Mutating a nanobody against a bacterial DUF4160 protein

The nanobody covered a surface of a bacterial DUF4160 domain-containing protein formed mainly by the C-terminal loop and a neighbouring stretch of helix. The loop offered hydrophobic leucine and proline side chains, exposed backbone and a terminal glutamate.

Target sequence: MPVLARFYGMVVKMYLQGKEHGMAHIHVIYGECAGVIDVKTGQMLEGDLPAKALTMVREWTAANRDALLEMWETQSFRQLLPLE

Starting nanobody: EVQLLESGGGEVQPGGSLRLSCAASGFISDDDVMSWYRQAPGKQREWVSVIWSGGRTAYAESVKGRFTISRDNAKNTLYLQMSSLRAEDTAVYYCARLRRVRGANTPDSWGQGTLVTVKP

In silico complex, binder last:
Amino acid sequence: MPVLARFYGMVVKMYLQGKEHGMAHIHVIYGECAGVIDVKTGQMLEGDLPAKALTMVREWTAANRDALLEMWETQSFRQLLPLE
Amino acid sequence: EVQLLESGGGEVQPGGSLRLSCAASGFISDDDVMSWYRQAPGKQREWVSVIWSGGRTAYAESVKGRFTISRDNAKNTLYLQMSSLRAEDTAVYYCARLRRVRGANTPDSWGQGTLVTVKP
Repeated sequence: MPVLARFYGMVVKMYLQGKEHGMAHIHVIYGECAGVIDVKTGQMLEGDLPAKALTMVREWTAANRDALLEMWETQSFRQLLPLE
Repeated sequence: EVQLLESGGGEVQPGGSLRLSCAASGFISDDDVMSWYRQAPGKQREWVSVIWSGGRTAYAESVKGRFTISRDNAKNTLYLQMSSLRAEDTAVYYCARLRRVRGANTPDSWGQGTLVTVKP
């Protein structure tokens, strides 16, 4: 599962589209917590992240939305600029 | 708007070194966020390295330990020192200035690029 970015103790990953739904999403690992974030809306689809971590992930996702959608469609992954 | 011009690219053997420069035609300072990207033939442009306004740096995992980003504000120049070069580092390298938009940095100015070729 490719790692797209690391920042503030978070690891952001993306992998092959699941059969369950075709929505573009990322997986965020933060210590013992994990969440699944909708790329288009920034909303957490599954899991549990502390509010501060979720805010940072939503900012990062918004800044990188076009690249995330492109990688989802092509399944060709690359590392992106981390959150400052 | 700042204009950016990369130089220092060329052909090099594996394990070799190159230093890329990015000259800015406008003023840049410690407050500017500057970055290097690269694009290999047939691939998407990818992030390589960034120097943040406070001087802190970050690197893509594929180049960490081999590349060093720096800047000389007196010369309005950004640098990328590359060492231990590999064939997979072959790409056109671009410098960029980033602007903060809603808490996130986004490239707003790009150079023309400079080609780095690492021969097998």

All structures and binding effects described here were computed, and however plausible, they remain unmeasured predictions. Residues are numbered sequentially along each chain, without an antibody numbering scheme.

At the start, the nanobody's framework lay against target residues Glu70 and Arg78 through Pro82, while CDR2 and CDR3 met the target's Leu81 through Glu84, with CDR3 also reaching Ala63. Each design mutated the best nanobody so far, called the incumbent, and was compared with it. Mutations were carried forward only where stated.

1. The first design put glycine in place of Val50 and phenylalanine in place of Tyr59, both in CDR2. The valine had packed against target Leu81, and the tyrosine had grazed target Gln79. Predicted binding was far weaker, and no reliable pose emerged. Glycine may have left a gap beside the leucine, though the loss of the tyrosine hydroxyl could also have contributed.

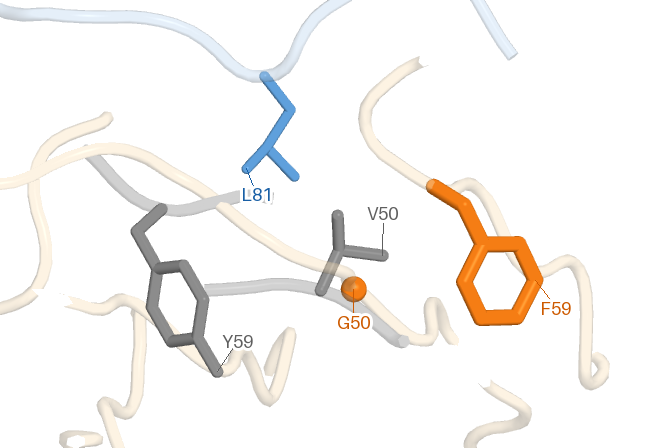
Glycine in place of Val50 and phenylalanine in place of Tyr59, with old side chains gray, new ones orange and target Leu81 blue. In every panel, a dashed line is a polar contact in that particular model; the text counts only contacts that most of the models share.

2. Lysine was tried in place of Ser53, a CDR2 residue in faint contact with target Glu84. The mutation was predicted to be neutral. Lysine likewise only brushed the glutamate and formed no salt bridge, suggesting that a nearby opposite charge adds little without suitable geometry.

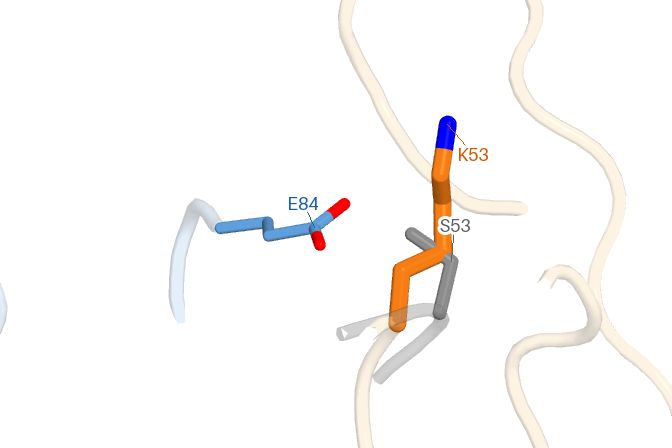
Lysine in place of Ser53, with target Glu84.

3. This design combined tyrosine in place of Trp52 with lysine in place of Asn105. The CDR2 tryptophan had rested against target Leu81, Pro82, Leu83 and Glu84, and the CDR3 asparagine had hydrogen-bonded to that glutamate. The calculation strongly disfavored the pair and could not place the nanobody with confidence. The smaller ring perhaps covered too little of the loop, but either mutation could have been responsible.

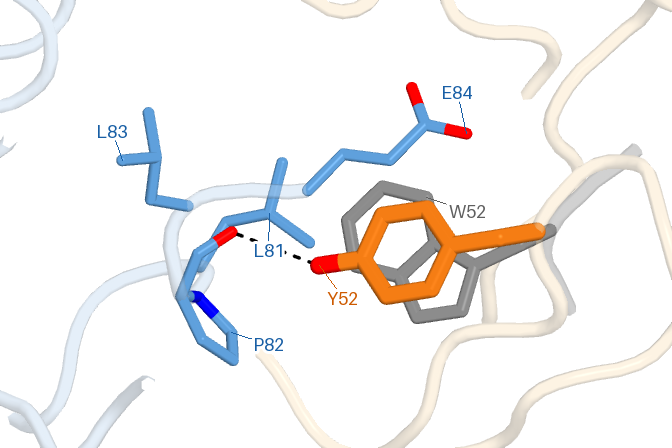
Tyrosine in place of Trp52, with target Leu81 through Glu84.

4. Tyrosine in place of Trp52 was next paired with asparagine in place of Arg56. Alongside the tryptophan's broad contact with the loop, this CDR2 arginine had lightly touched target Tyr8 and Glu84. The design was expected to be a much weaker binder. With no dependable pose, reduced ring area and the loss of positive charge near the glutamate were only possible explanations.

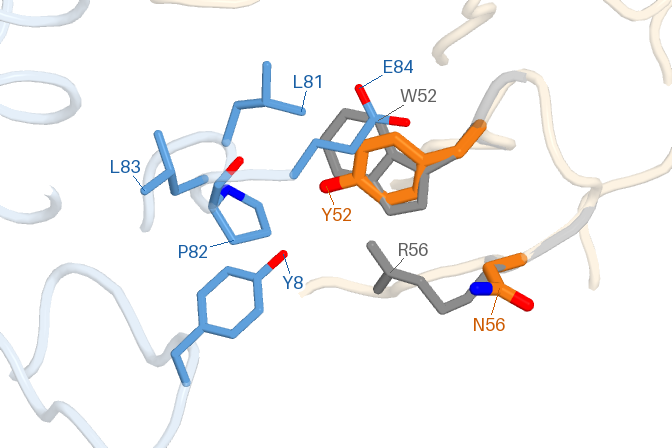
Tyrosine in place of Trp52 and asparagine in place of Arg56, with target Tyr8 and Leu81 through Glu84.

5. The same two neighbours of target Glu84 were changed again, with phenylalanine in place of both Trp52 and Arg56. Predicted affinity was far lower, and the binding geometry was uncertain. Two benzene rings apparently could not stand in for a broad indole and a charged side chain.

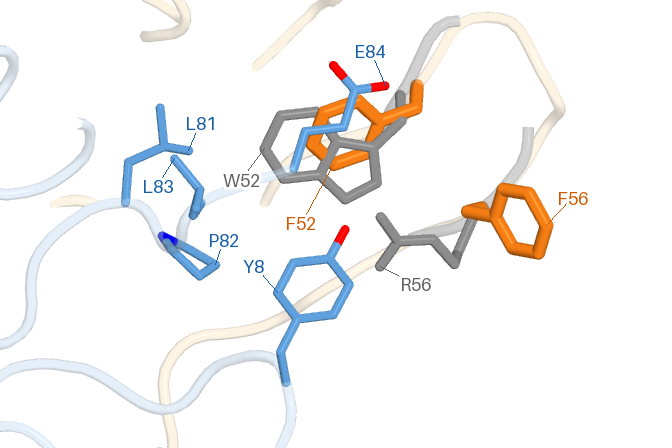
Phenylalanine in place of both Trp52 and Arg56, with target Tyr8 and Leu81 through Glu84.

6. In CDR3, lysine went in place of Arg100, which had formed a salt bridge with target Glu84. Predicted binding was essentially unchanged. Lysine kept the bridge, although the nanobody's Trp52 lost its packing against target Leu81. Either positive side chain seemed adequate here.

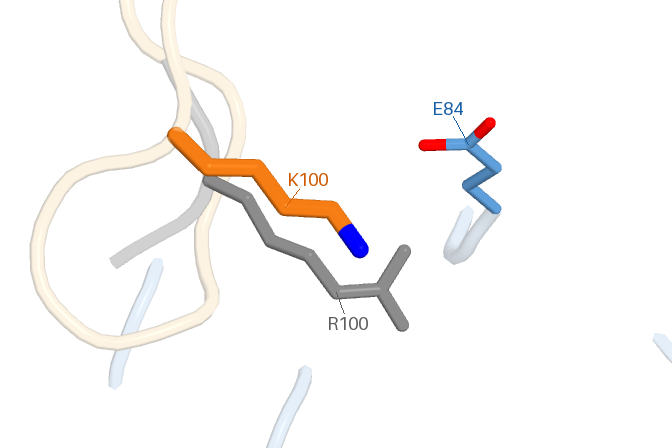
Lysine in place of Arg100, with target Glu84.

7. Two CDR2 side chains were enlarged, with phenylalanine in place of Val50 and methionine in place of Ala58. The valine had sat against target Leu81, and the alanine had just reached target Pro82. The combination was predicted to be highly deleterious and gave no trustworthy pose. Crowding was a plausible cause. Together with design 1, this hinted that position 50 suited a modest hydrophobic group, though neither design changed it alone.

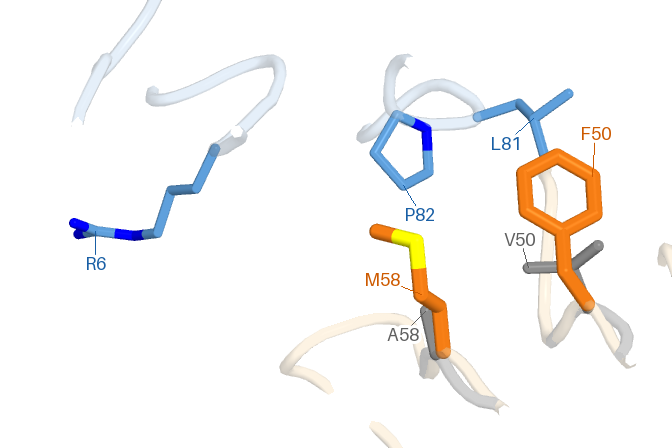
Phenylalanine in place of Val50 and methionine in place of Ala58, with target Arg6, Leu81 and Pro82.

8. CDR3 received histidine in place of Leu98 and isoleucine in place of Pro107. The leucine had packed against target Leu81, whereas the proline had no lasting target contact. The calculation favored this design, which became the incumbent. His98 still met Leu81, Ile107 grazed target Arg78, and the pose shifted. Framework Arg45 and Glu46 moved their contacts from target Arg78 to Gln79, with Arg45 bonding backbone to backbone. Framework Trp47 gained a backbone hydrogen bond to Gln79 and left target Leu80. Better alignment along the loop may explain the gain, which could not be assigned to either mutation.

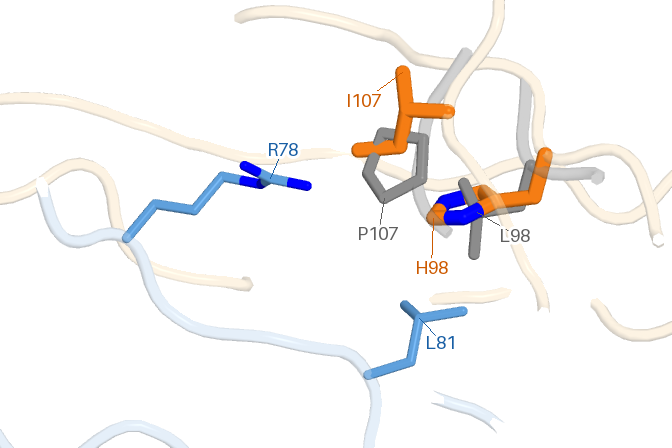
Histidine in place of Leu98 and isoleucine in place of Pro107, with target Arg78 and Leu81.

9. Tyrosine was introduced in place of Asn105, whose backbone now hydrogen-bonded to that of target Ala63. Predicted affinity was higher, and the mutation was kept. The backbone bond persisted, and the nanobody's Arg102 gained a backbone hydrogen bond to target Arg65, while its Trp47 lost packing with target Leu81. The ring may have helped CDR3 settle against the helix, although it showed no clear new contact of its own.

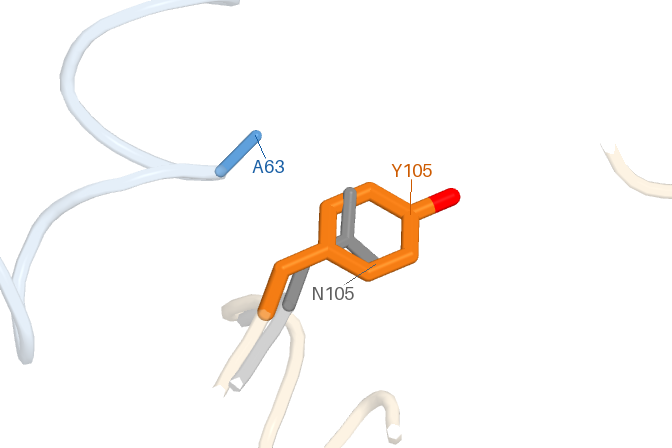
Tyrosine in place of Asn105, with target Ala63.

10. The next design had asparagine in place of Asp32 in CDR1 and glutamate in place of Asp108 in CDR3. Neither aspartate had consistently touched the target. The pair was predicted to be neutral. Although the nanobody's Tyr105 picked up packing against target Leu81, both new residues stayed off the interface, which probably explained the indifference.

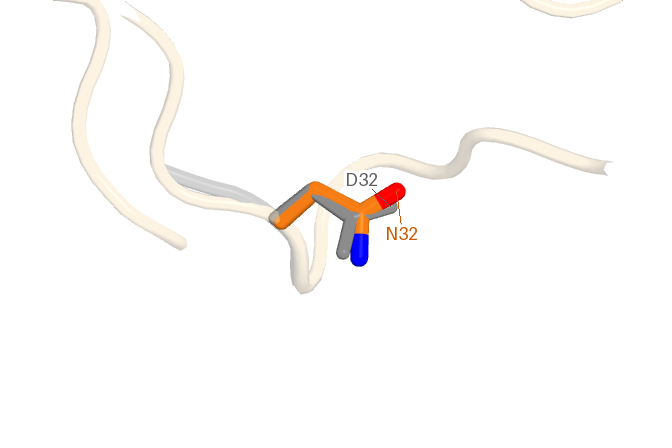
Asparagine in place of Asp32, with no target residue near enough to draw.

11. Leucine in place of Ala58 came with glycine in place of Arg102. The alanine had skimmed target Pro82, and the arginine's backbone had bonded to target Arg65. The result was expected to be a weaker binder. Leu58 only brushed target Pro82 and Leu83, Gly102 made no persistent contact, and the nanobody's Trp52 lost its packing with Pro82. Glycine may have loosened CDR3, or leucine may have nudged the tryptophan aside.

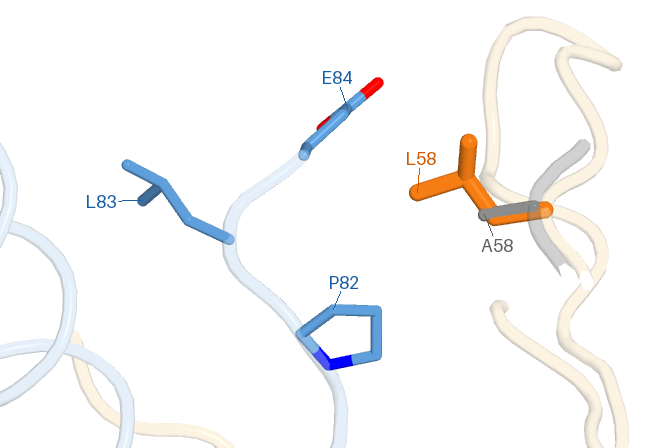
Leucine in place of Ala58, with target Pro82, Leu83 and Glu84.

12. Aspartate was put in place of Ala104, a CDR3 residue lying against target Asp66. The calculation disfavored it. The aspartate packed against target Ala63, Asn64 and Asp66 and hydrogen-bonded to the backbone of Arg65 and Asp66, but this brought two negative charges together. Elsewhere, framework Gln44 gained a bond to the backbone of target Val3, and the nanobody's Arg102 lost its bond to Arg65. In this arrangement, repulsion and the lost bond probably outweighed the added contacts.

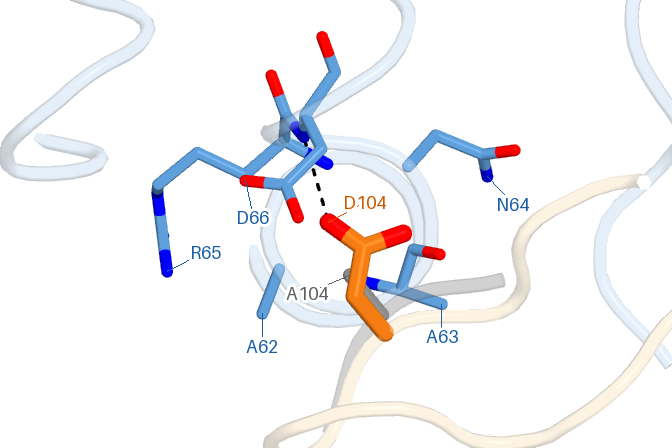
Aspartate in place of Ala104, with target Ala62 through Asp66.

13. This design carried phenylalanine in place of Trp52 and valine in place of Ile107. The tryptophan had covered target Leu81, Pro82 and Glu84, and the isoleucine had grazed target Arg78. Predicted binding was much weaker. Phe52 retained only Glu84, and Val107 had no regular partner. Framework Trp110 also came away from Arg78, and the nanobody's Arg102 from target Arg65. The smaller ring seemed unable to span the loop, though valine may have shared the blame.

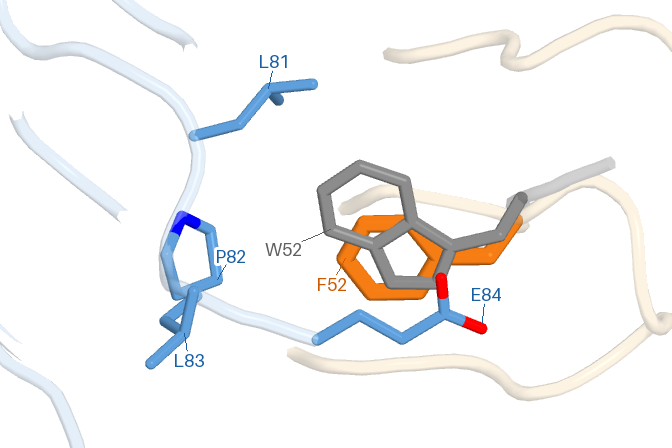
Phenylalanine in place of Trp52, with target Leu81 through Glu84.

14. Tryptophan in place of His98 was combined with valine in place of Gly103. The histidine had packed against target Leu81, while the glycine had lightly touched target Ala62 and Ala63. Predicted affinity was far lower, with no convincing pose. The indole may have been too bulky beside the leucine, or valine may have prevented a CDR3 bend that glycine allowed.

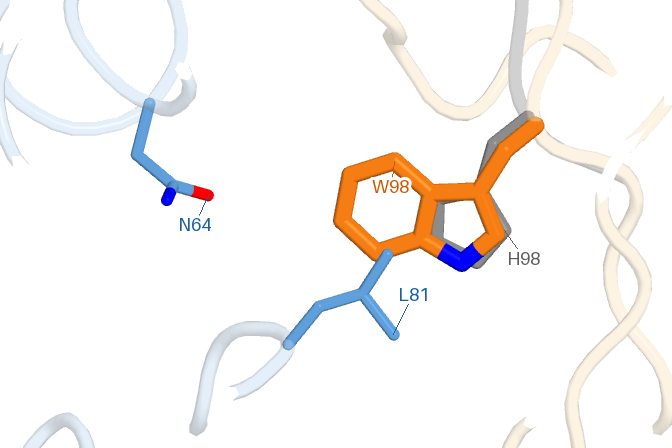
Tryptophan in place of His98, with target Asn64 and Leu81.

15. Threonine in place of Val101 accompanied aspartate in place of Ala104. Both old CDR3 residues had met target Asp66, the valine only marginally. The pair was predicted to be beneficial and passed into the incumbent. Thr101 made no sustained contact, and Asp104 merely grazed target Ala63. The nanobody's Arg56 gained a salt bridge with target Glu84, its Trp47 regained target Leu81, and its Tyr105 packed against target Asn64, although its Arg102 lost the bond to target Arg65. Since only threonine distinguished this design from design 12, it may have reshaped CDR3 so that the aspartate avoided Asp66.

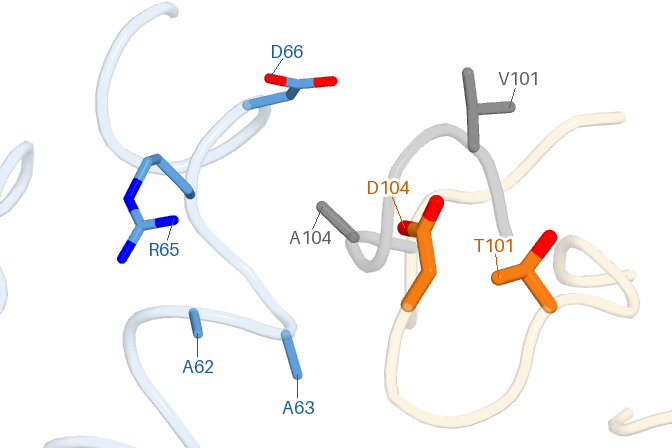
Threonine in place of Val101 and aspartate in place of Ala104, with target Ala62, Ala63, Arg65 and Asp66.

16. Aspartate alone was tried in place of Trp52, which now lay against target Leu81 and Glu84. The calculation heavily disfavored the mutation and found no reliable placement. A short acidic side chain presumably gave up the hydrophobic packing while repelling the glutamate. Here the predicted loss could be traced to position 52 itself.

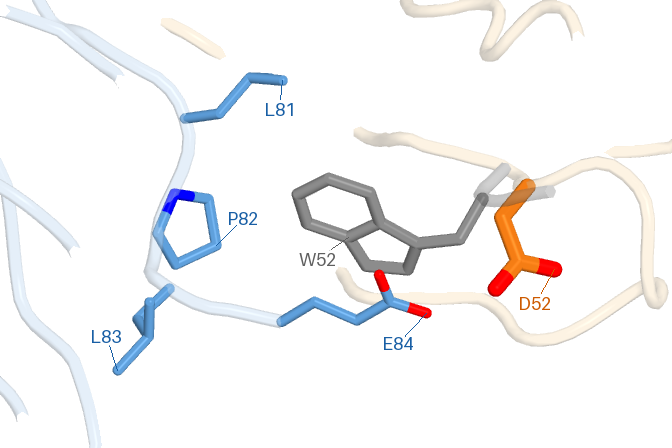
Aspartate in place of Trp52, with target Leu81 through Glu84.

17. CDR2 then took arginine in place of Trp52 and glutamate in place of Ser53. The tryptophan had packed against target Leu81 and Glu84, and the serine had brushed the latter. A far weaker binder was expected. Arg52 hydrogen-bonded to the backbone of target Pro82 and lay against Glu84 but missed Leu81, while Glu53 found no steady partner. Framework Tyr37 gained a bond to the backbone of target Gln79, and the nanobody's Asp104 settled against target Ala63, but its Tyr105 lost packing with target Ala63, Asn64 and Leu81. New polar contacts apparently could not repay the lost aromatic packing.

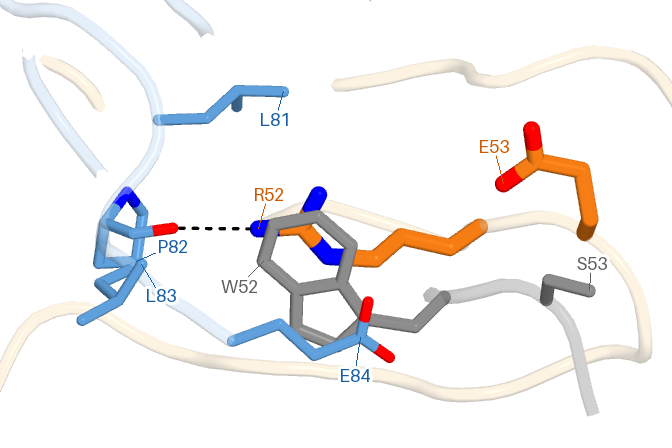
Arginine in place of Trp52 and glutamate in place of Ser53, with target Leu81 through Glu84.

18. Tyrosine in place of Asp104 was paired with valine in place of Tyr105. The aspartate had only skimmed target Ala63. Tyr105 had packed against target Ala63, Asn64 and Leu81, bonding to the backbone of Ala63 through its own backbone and to that of Glu84 through its hydroxyl. The design was predicted to be strongly deleterious. Tyr104 lay against target Ala62 and Asp66, but Val105 kept only the Ala63 bond, and framework Trp110 left target Arg78. A ring at the adjacent position seemingly could not replace the link between helix and loop.

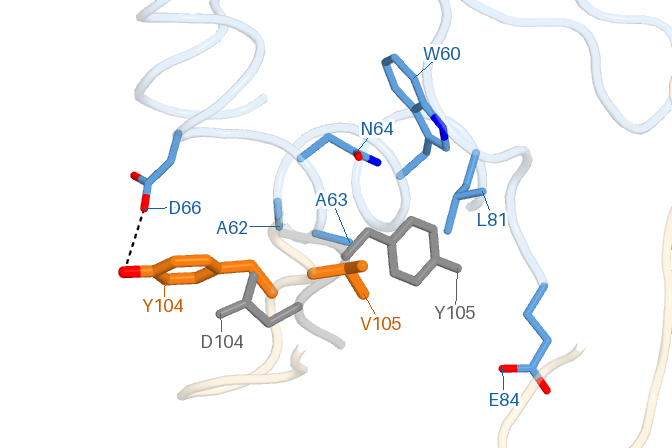
Tyrosine in place of Asp104 and valine in place of Tyr105, with target residues including Ala63, Asn64, Asp66 and Leu81.

19. Glutamine was tested in place of Tyr105, which had reached from target Ala63 and Asn64 across to Leu81 and Glu84. Predicted affinity was lower. Glutamine preserved the Ala63 backbone bond and the same packing partners, and it hydrogen-bonded to Asn64 and the backbone of Leu81, but no longer to Glu84. A rigid ring with a distant hydroxyl probably fitted this space better than a flexible amide.

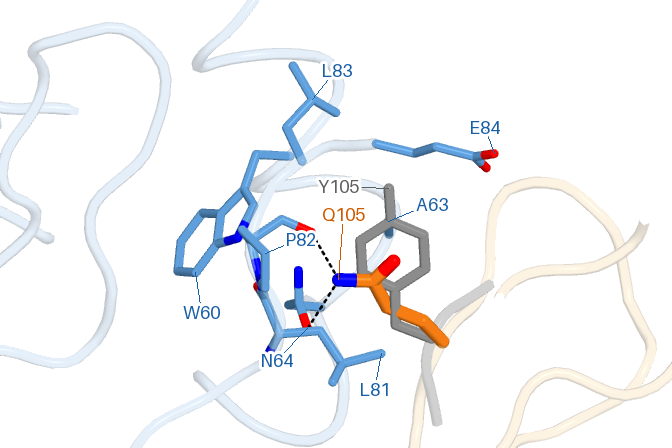
Glutamine in place of Tyr105, with target Trp60, Ala63, Asn64 and Leu81 through Glu84.

Design 15 was the best overall, with a confidently modelled interface and far stronger predicted binding than the starting nanobody. It carried histidine in place of Leu98, threonine in place of Val101, aspartate in place of Ala104, tyrosine in place of Asn105 and isoleucine in place of Pro107.

Final nanobody: EVQLLESGGGEVQPGGSLRLSCAASGFISDDDVMSWYRQAPGKQREWVSVIWSGGRTAYAESVKGRFTISRDNAKNTLYLQMSSLRAEDTAVYYCARHRRTRGDYTIDSWGQGTLVTVKP

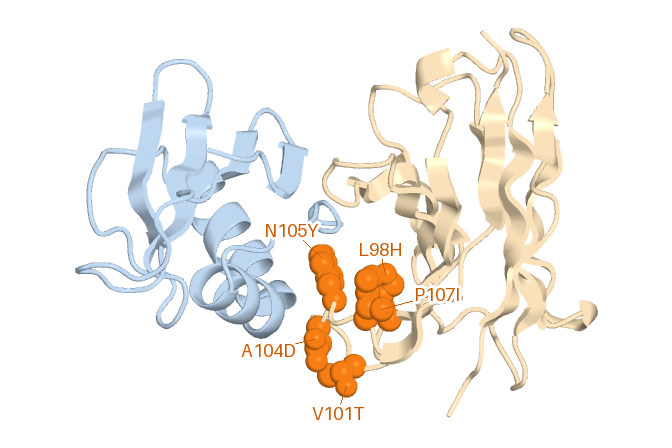
The final complex, with the target pale blue, the nanobody pale orange and side chains that differ from the start as orange spheres.

The predictions favored a binder that surrounded target Leu81 with Trp47, Val50, Trp52, His98 and Tyr105. They preferred a broad indole at position 52 and a tyrosine at 105 that could span the target's helix and loop. The framework also carried the interface, with Arg45 through Trp47 holding target Gln79 by backbone hydrogen bonds and packing, and Trp110 resting against target Arg78. A positive partner suited target Glu84, a role finally filled by Arg56, though an extra lysine at 53 added nothing evident.

The calculation disfavored every design that replaced Trp52 or Tyr105, even when new hydrogen bonds formed. It also argued against an acidic side chain pressed close to target Asp66, and favored the binder's Asp104 only alongside Thr101. Less certainly, because those mutations came in pairs, it discouraged removing or greatly enlarging the side chain at 50 and adding bulk at 58, 98 or 103.